User: The target is formamidopyrimidine-DNA glycosylase from Anaerovibrio lipolyticus, possibly just one domain of it.
Target sequence: MGTLYAMPIDELWRISGLSSMGPEPLSDDFTLEYLITGLKKRKGNIKALLLNQQFIGGLGNIYVDECLAIAGIRPERSADSITNEESARLFCAINRVIHEGIEHGGTTFRDYRDGVGQSGTHQFHLYVYGRKSLPCLKCGTPIIKTEVAGRGTHYCPNCQQ
Starting nanobody, numbered sequentially along the chain: QVQLQESGGGSVQAGGSLKLSCAASGRTSGIYYYGWFRQAPGQDREFVATIDISGFTNYADSVKGRFTISRDNAKNTGYLQMNSLKPEDTAVYYCAATQIRGIDGDDEETYWGQGTQVTVSS

Modelled complex:
């Protein structure tokens, strides 16, 4: 979503080619069955799939790393290798991360501005993102930064499998 | 892009206190974390404390209850209050700051200071 339109986003998605955007977390259209089914169809890495706005609308780089950390899933895993138990944890993590982002007031990654607006002060504390070499909040293992799907990627090598 | 300058180090007797400062200059918008690490001679660098933009803190077990990390966002400065110092706290203390900027947080980078010596004599 690199371009913003002048009309409400939900109306854009109904009227234009944006109707191919995936369901947004916390909406009735984003269900565990949707996630399980979508993951089983695909062999690409899980992080790339979660960043795909045609699969799930509204997840950016920070939130994908956070969701995978909460769910205990390595970001390079093949999407079709994600078990139903892992999918259930991921589903809950996605909704939790989005909900917490909204509650911390403020600017969310759903608020975009063309040519202005940078990622500002983050709304909730992060578990892995930007924490290279800092201890994992669960187990104390230093967080690793690498590159997955062409993006800077942070994970706990102990908690995420 | 961001420069970090530590200050407040020095020598103190066991049981004493010091307060370290980490002043950030340059393009300082978006500093999400300040962190402190330390390195004693012949040892690996170890994590001491971190604080995020909202004030959430995390400490190494060895310093919990004795050290307090804080930050002043208006001054772009992080602090480490060190109380009840022990000889084993002797080390060079390094400030780190992680900047998260850009759409989707894509501009993430960590900067390090040059270090300040803390020496605790028995």
């Amino acid at each position: 979503m690199g371009t913003l339109y002048a009309m409400p986003i939900d109306e854009l998605w109904r009227i234009s080619g944006l109707s191919s955007m995936g369901p947004e977390p916390l909406s009735d259209d984003f269900t565990l069955e949707y996630l399980i089914t979508g993951l089983k169809k695909r062999k690409g890495n899980i992080k790339a799939l979660l960043l795909n706005q045609q699969f799930i609308g509204g997840l950016g780089n920070i939130y994908v790393d956070e969701c995978l950390a909460i769910a205990g899933i390595r970001p390079e895993r093949s999407a079709d290798s994600i078990t139903n138990e892992e999918s259930a944890r991921l589903f809950c993590a996605i909704n939790r991360v989005i909900h917490e982002g909204i509650e911390h007031g403020g600017t969310t990654f759903r608020d975009y501005r063309d040519g202005v607006g940078q990622s500002g002060t983050h709304q909730f504390h992060l578990y892995v993102y930007g924490r290279k070499s800092l201890p994992c909040l669960k187990c104390g293992t230093p967080i690793i930064k690498t590159e997955v799907a062409g993006r800077g990627t942070h994970y706990c090598p102990n908690c995420q499998q | 892009q961001v420069q970090l300058q530590e200050s407040g180090g020095g020598s103190v007797q066991a049981g004493g206190s010091l307060k370290l400062s980490c002043a950030a200059s340059g393009r300082t918008s978006g500093i999400y974390y300040y962190g402190w690490f330390r390195q004693a001679p012949g040892q690996d660098r170890e994590f001491v404390a971190t604080i995020d933009i909202s004030g959430f803190t995390n400490y190494a077990d060895s310093v919990k209850g004795r050290f307090t990390i804080s930050r002043d966002n208006a001054k772009n400065t992080g602090y480490l209050q060190m109380n009840s110092l022990k000889p084993e706290d002797t080390a060079v203390y390094y400030c780190a700051a992680t900047q998260i900027r850009g759409i989707d947080g894509d501009d993430e980078e960590t900067y390090w200071g040059q270090g300040t010596q803390v020496t605790v004599s028995s």
The structures and binding effects discussed here are computed, not measured, and may be mistaken. Take the start as the incumbent, the best design so far. Is the Asp104Glu, Asp106Leu mutant, with both changes in CDR3, predicted to bind worse?

Model: Yes, far worse by prediction, so the start remains the incumbent. There, Asp104 packs on the target's Gly60 and Asn61, hydrogen-bonds to the backbone of Asn61 and forms a salt bridge with the target's Arg151. Asp106 pairs with Arg151 too. The mutant has no reliable modelled pose. Leu106 gives up a negative charge facing Arg151, which may contribute, but the two substitutions can't be separated.

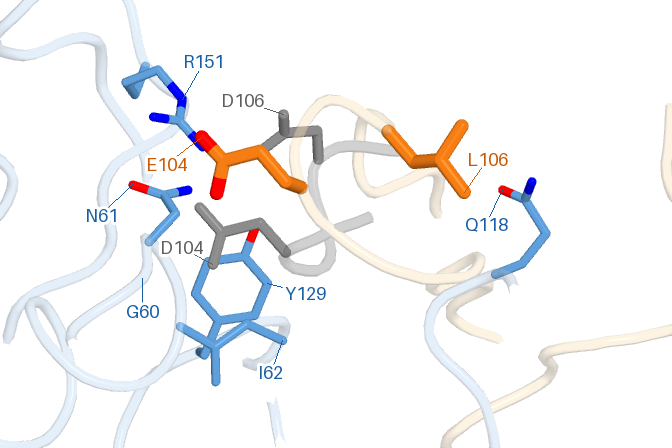
Asp104Glu and Asp106Leu laid onto the earlier design's pose, with the old side chains gray, the new ones orange and target residues including Asn61, Tyr129 and Arg151 blue. These views use one predicted model apiece and draw its polar contacts as dashes; a bond that most other predictions lack is treated as absent in the text.

User: Consider Tyr32Ile in CDR1, Phe56Met in CDR2 and Asp104Tyr in CDR3. Do they raise, lower or preserve predicted binding to the target?

Model: They lower it, and by a large margin in the predictions; the start stays the incumbent. Tyr32 had packed on the target's Leu126, Phe56 on its His125 and Leu137, and Asp104 on the Gly60 and Asn61 stretch while pairing with Arg151. None of these contacts can be traced with confidence in the mutant. Tyr104 has no negative charge to offer Arg151, a plausible cost, though any of the three substitutions could be responsible.

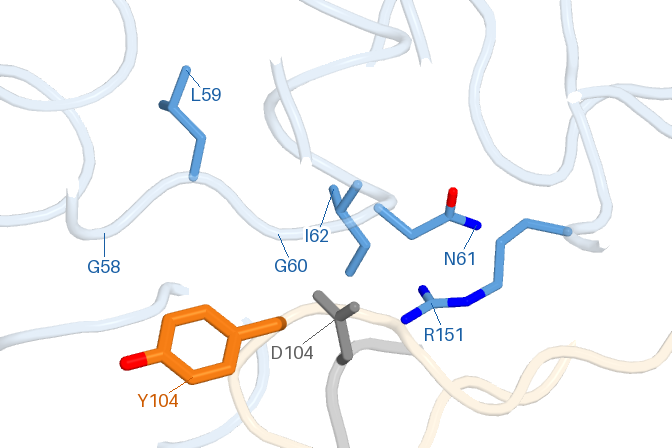
Asp104Tyr beside target residues including Gly60, Asn61 and Arg151.

User: My colleague thinks the Asp52Leu, Thr98Leu mutant, changed in CDR2 and CDR3, binds the target more poorly than the incumbent. Do the predictions agree?

Model: Yes, they side with your colleague, and the predicted drop is large. The incumbent is unchanged. Asp52 only grazes the target's His125, and Thr98 packs on its Gly130. With Leu at both positions, the complex has no dependable pose. Such modest starting contacts don't explain so big a fall.

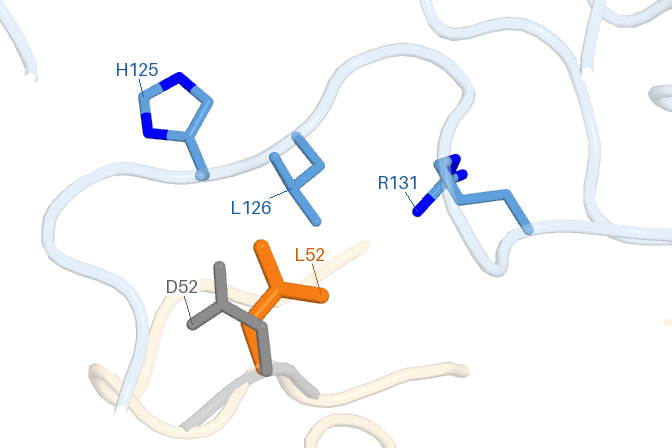
Asp52Leu laid onto the earlier design's pose, near target residues His125, Leu126 and Arg131.

User: Is the Asn58Glu, Asp104Met, Gly105Gln mutant, one change in CDR2 and two in CDR3, worse at binding than the incumbent?

Model: Yes, it is predicted to be far worse, and the start is kept. Asn58 lies lightly against the target's Arg131, Pro135 and Leu137. Asp104 makes the Asn61 and Arg151 contacts already described, and Gly105 uses its own backbone to hydrogen-bond to Tyr129. The model places none of the replacements confidently. Met104 cannot form a salt bridge with Arg151, which may be part of the problem, but the trial doesn't isolate it.

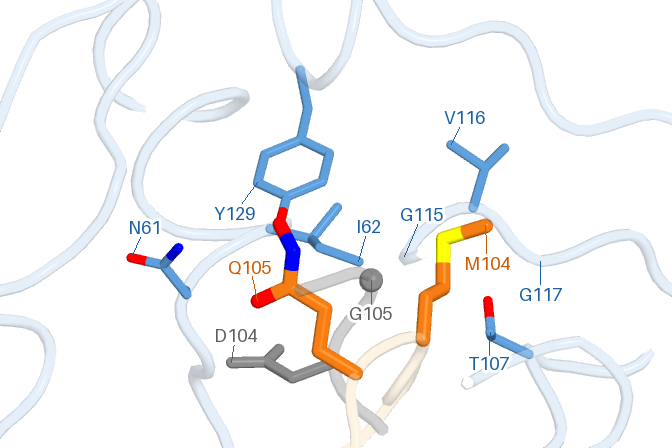
Asp104Met and Gly105Gln beside target residues including Asn61, Ile62 and Tyr129.

User: Consider Asn58Tyr in CDR2 with Ile103Ala in CDR3. Is binding raised, lowered or preserved?

Model: The predictions say raised, and this mutant becomes the incumbent. Where Asn58 made only light contact, Tyr58 packs on the target's Pro135 and Leu137. The larger aromatic side chain probably suits that nonpolar patch better. Residue 103 has no steady target contact before or after, so the contacts give it no visible role, though the pair was tested only together. Elsewhere, the binder's Tyr33 gains packing on Leu134.

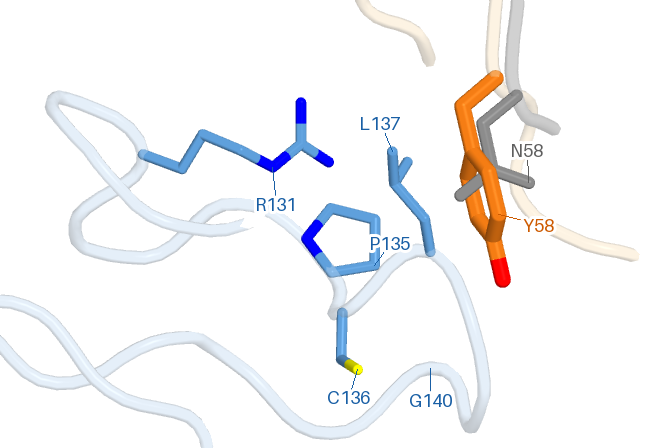
Asn58Tyr beside target residues including Arg131, Pro135 and Leu137.

User: A colleague expects the Tyr32His, Thr50Ile mutant, altered in CDR1 and CDR2, to bind more weakly than this new incumbent. What do you think?

Model: The predictions support your colleague: binding is much weaker, and the incumbent stands. Tyr32 packs on the target's Leu126 and Thr50 on its Leu134; with the substitutions, no trustworthy pose emerges. His32 is more polar than Tyr, perhaps a poorer partner for Leu126. Ile50 would be expected to tolerate a leucine neighbor, so the contacts leave its part unexplained.

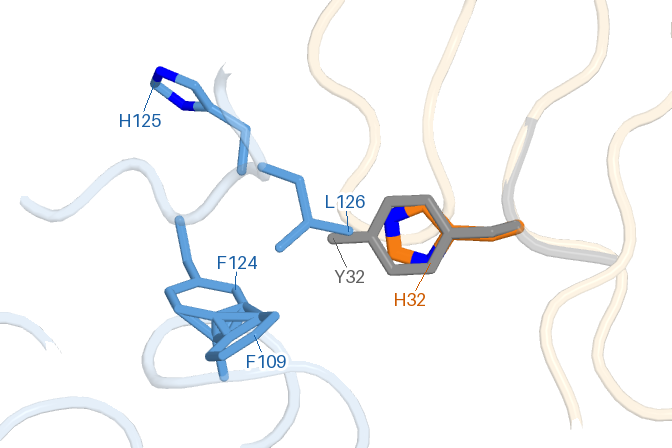
Tyr32His laid onto the earlier design's pose, near target residues including Phe109, His125 and Leu126.

User: Now Tyr32Val in CDR1 and Phe56Leu in CDR2. Is that mutant worse than the incumbent?

Model: No, it is predicted to be better, and it takes over as the incumbent. Val32 leaves Leu126 and packs on the target's Tyr112 and Arg113 instead. Leu56 keeps Phe56's packing on His125 and Leu137, so a smaller nonpolar side chain seems to suffice there. Around them, the binder's Asp52 gains a hydrogen bond to Tyr112 and packs on it, and Ile53 packs on Gly115. Glu108 loses its packing on Gly130. The gain belongs to the pair, not to either substitution alone.

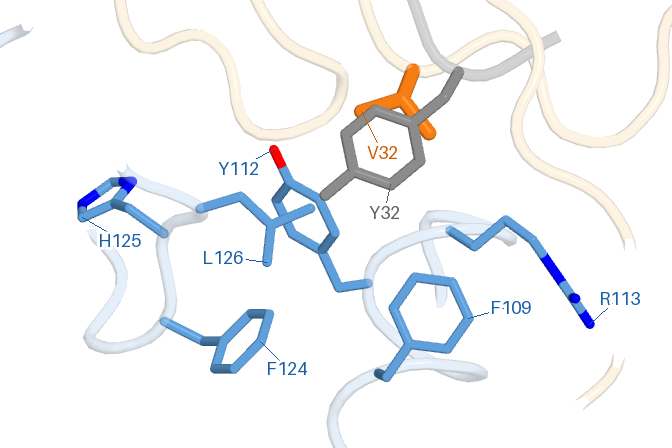
Tyr32Val beside target residues including Tyr112, Arg113 and Leu126.

User: Consider Tyr33Glu in CDR1 and Ile100Val in CDR3. Do they raise, lower or preserve binding?

Model: They lower it sharply, according to the predictions, so the incumbent holds. Tyr33 hydrogen-bonds to the backbone of the target's Tyr129 and packs on Gly130, Arg131 and Leu134, while Ile100 packs on Phe109 and Tyr129. The mutant's interface cannot be modelled with confidence. Glu33 would put a charge near nonpolar Leu134, a possible penalty. Ile100Val is the milder change, but its share is unknown.

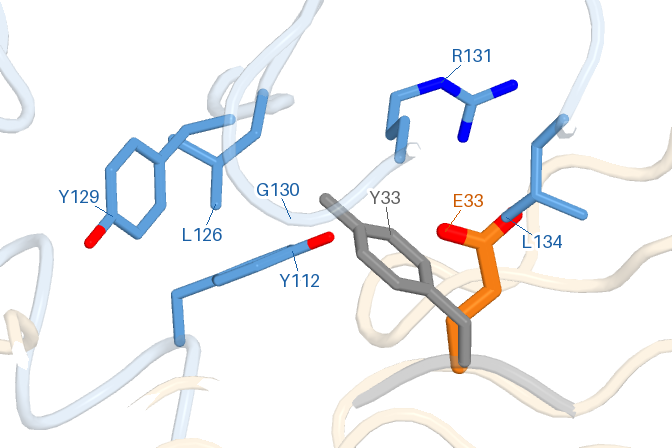
Tyr33Glu laid onto the earlier design's pose, near target residues including Tyr129, Arg131 and Leu134.

User: Is my colleague right that the Tyr33Asn, Ile53Pro, Glu108Asp mutant, with one change in each CDR, binds more poorly than the incumbent?

Model: No, it is predicted to bind more strongly, and it becomes the incumbent. Asn33 trades Tyr33's contacts for a hydrogen bond to the backbone of the target's Gly130, while keeping the packing on Leu134. Pro53 still packs on Tyr112 but loses Gly115. Asp108 retains the salt bridge with Lys145, adds a backbone hydrogen bond to it and hydrogen-bonds to His154. Thr98 also gains a hydrogen bond to the backbone of Gly130, and Ile100 gains packing on that residue. There are losses as well: Val32's packing on Tyr112 and Asp104's salt bridge with Arg151. Keeping a negative charge opposite Lys145 probably helps, but the three substitutions share the credit.

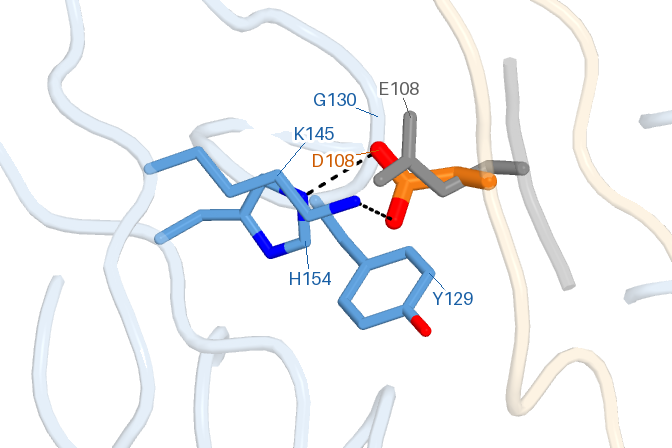
Glu108Asp beside target residues Tyr129, Gly130, Lys145 and His154.

User: Is the Asn33Tyr, Arg101Tyr, Asp108Thr mutant, changed once in CDR1 and twice in CDR3, worse than the incumbent?

Model: Yes, far worse in the predictions, and it is not carried forward. Tyr33 recovers its earlier contacts with the target's Tyr129, Gly130, Arg131 and Leu134. Residue 101 goes from a light touch on Arg113 to no steady contact. Thr108 still hydrogen-bonds to Lys145 but loses the salt bridge, since it has no charge, and also loses His154. That is a likely cost, though not an isolated one. Asp52 also loses its contacts with Tyr112, while new ones, such as Ser54 packing on His122, evidently don't compensate.

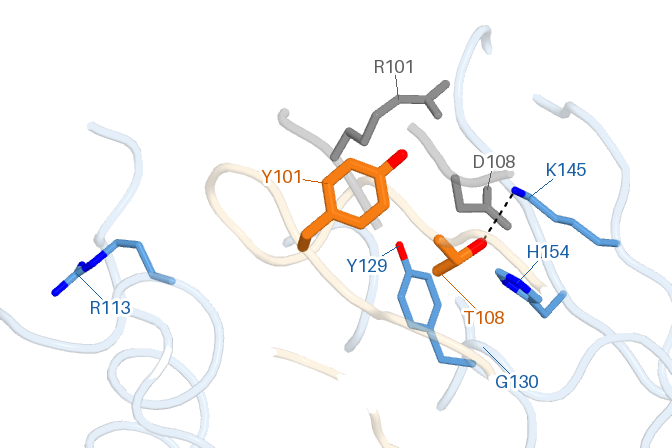
Asp108Thr and Arg101Tyr beside target residues including Arg113, Lys145 and His154.

User: Consider Asn33Tyr again, now with Asp106Phe in CDR3. Is binding raised, lowered or preserved?

Model: Lowered, with a large predicted drop; the incumbent remains. Asn33 gives up its hydrogen bond to the Gly130 backbone and its packing on Leu134, and Asp106 its slight contact with the target's Tyr129 and Arg151. No convincing pose replaces them. Phe106 lacks the negative charge that could favor nearby Arg151, but either substitution might be to blame.

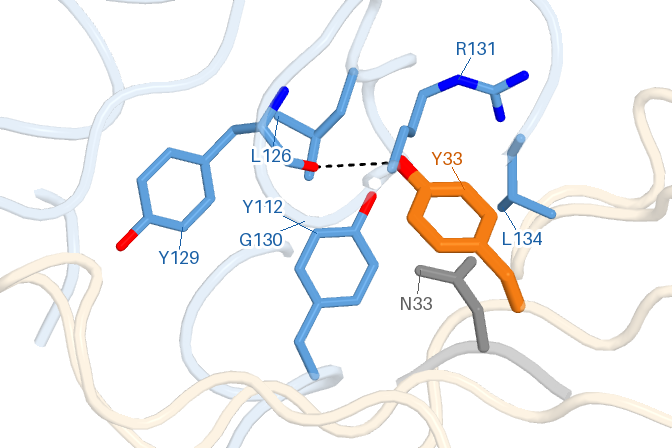
Asn33Tyr beside target residues including Tyr129, Gly130 and Leu134.

User: My colleague believes the Gly102Ser, Asp106Trp mutant, with both changes in CDR3, binds less well than the incumbent. Is that your reading?

Model: Yes, I read the predictions the same way: far weaker binding, and no change of incumbent. Gly102 sits lightly against the target's Arg113, and Asp106 lightly against Tyr129 and Arg151. The model finds no firm pose with Ser and Trp there. Trp106 is bulky and uncharged, which may fit poorly, yet such faint original contacts don't account for the size of the loss.

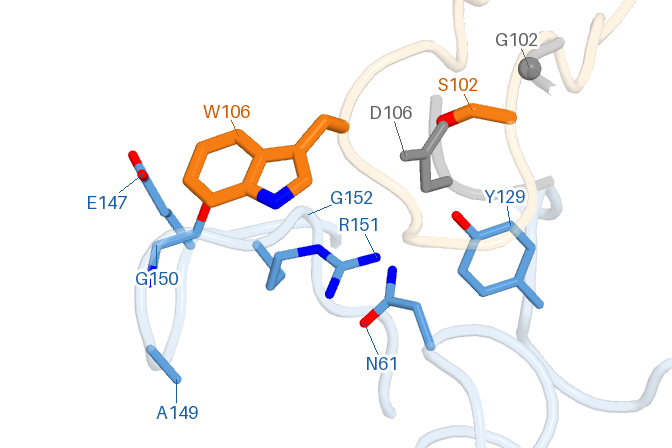
Asp106Trp and Gly102Ser laid onto the earlier design's pose, near target residues including Tyr129, Glu147 and Arg151.

User: Is the Asn33Leu, Thr98His mutant, altered in CDR1 and CDR3, worse than the incumbent?

Model: Yes, much worse by prediction, and the incumbent survives. Both original side chains hydrogen-bond to the backbone of the target's Gly130; Asn33 also packs on Leu134, and Thr98 on Gly130 itself. The mutant's pose is too uncertain to show what replaces this. Leu33 has no polar group with which to make that hydrogen bond, a probable loss, but His98 may matter as well.

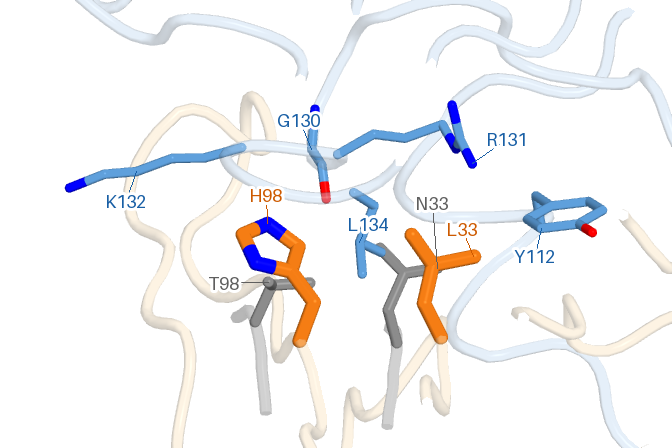
Asn33Leu and Thr98His beside target residues including Gly130, Arg131 and Leu134.

User: Consider Ile31Trp in CDR1 with Asp106Phe in CDR3. Do they raise, lower or preserve binding?

Model: They lower it a great deal, the predictions suggest, and the incumbent is retained. Ile31 just brushes the target's Arg113, and Asp106 lightly meets Tyr129 and Arg151. With two large aromatic side chains in their place, the modelled pose is unreliable. Their bulk may be hard to accommodate, but the contacts don't settle it.

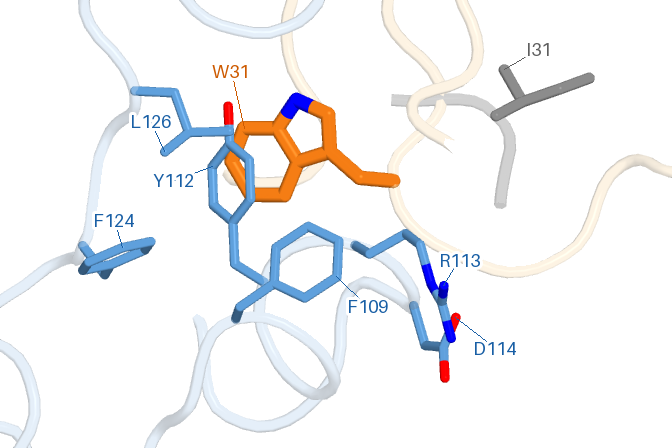
Ile31Trp laid onto the earlier design's pose, near target residues including Tyr112, Arg113 and Leu126.

User: My colleague says the Leu56Tyr, Tyr58Asp, Arg101Asp mutant, with two changes in CDR2 and one in CDR3, binds more poorly than the incumbent. Do you agree?

Model: I do: it is predicted to be far poorer, and the incumbent stays. Tyr56 keeps the packing on the target's Leu137 but loses His125. Asp58 merely touches Pro135, where Tyr58 had packed on both Pro135 and Leu137. Asp101 has no steady contact, and Ser54 loses Gln118, although Pro53 gains Arg113. A small, charged side chain at 58 probably suits this nonpolar patch badly, but the other substitutions may add to the drop.

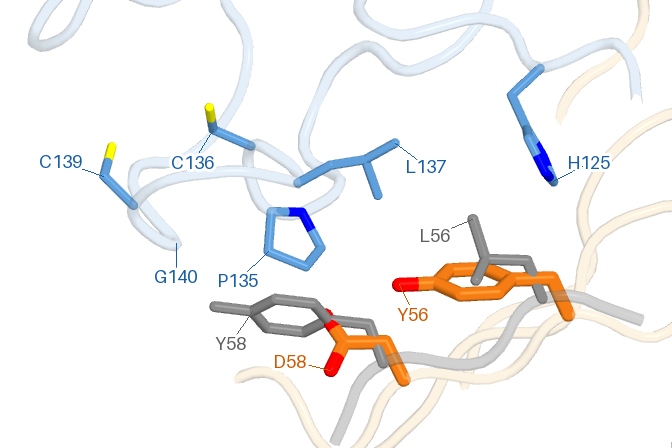
Tyr58Asp and Leu56Tyr beside target residues including His125, Pro135 and Leu137.

User: Which design is the overall best, and how does it differ from the start?

Model: It is the mutant that introduced Tyr33Asn, Ile53Pro and Glu108Asp, built on the earlier Asn58Tyr, Ile103Ala, Tyr32Val and Phe56Leu. It is predicted to bind far better than the start, with a confident modelled interface.
Final sequence: QVQLQESGGGSVQAGGSLKLSCAASGRTSGIVNYGWFRQAPGQDREFVATIDPSGLTYYADSVKGRFTISRDNAKNTGYLQMNSLKPEDTAVYYCAATQIRGADGDDDETYWGQGTQVTVSS

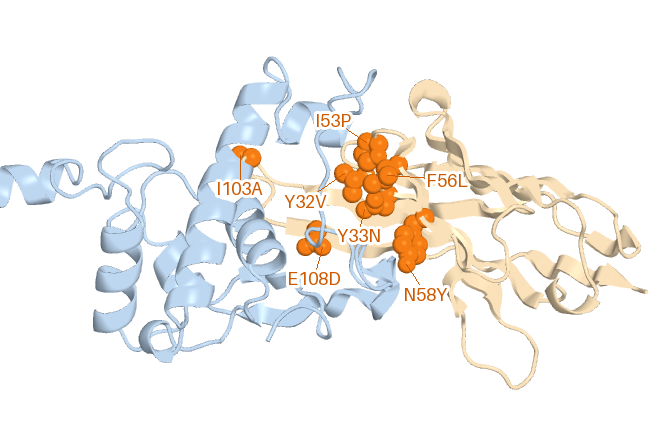
The whole final complex, with the target pale blue, the nanobody pale orange and the side chains that differ from the start shown as orange spheres.

User: So what does this target want from a binder?

Model: The predictions favor nonpolar packing in CDR2. Tyr58 covers the target's Pro135 and Leu137, and both acidic replacements at 58 appear in much weaker mutants. At 56, Phe and Leu both serve against His125 and Leu137, while Met and Tyr appear only in failed combinations.

In CDR1, position 33 favors a side chain that can hydrogen-bond to the target's backbone near Tyr129 and Gly130. Tyr does this in the earlier designs and Asn in the best one; Glu and Leu fare badly, as does returning to Tyr later, always alongside other changes. Val32 works well, but Ile32 fails in company, so "any nonpolar residue" would be too broad a rule.

In CDR3, keep an acid at 108 to face Lys145: Glu and Asp both work, whereas uncharged Thr is in a failed mutant. Thr98 is best left to bond with Gly130. Keep Asp106 too, as Leu, Phe and Trp there all accompany large losses, even though its final contacts are slight. Asp104 also looks worth keeping, but its case is less clear, because the best design improves while losing the salt bridge with Arg151.

Avoid acids against the Pro135 and Leu137 patch, and be wary of bulky or greasy replacements for the CDR3 acids. Since every trial combined substitutions, these are preferences to test one at a time, not settled rules.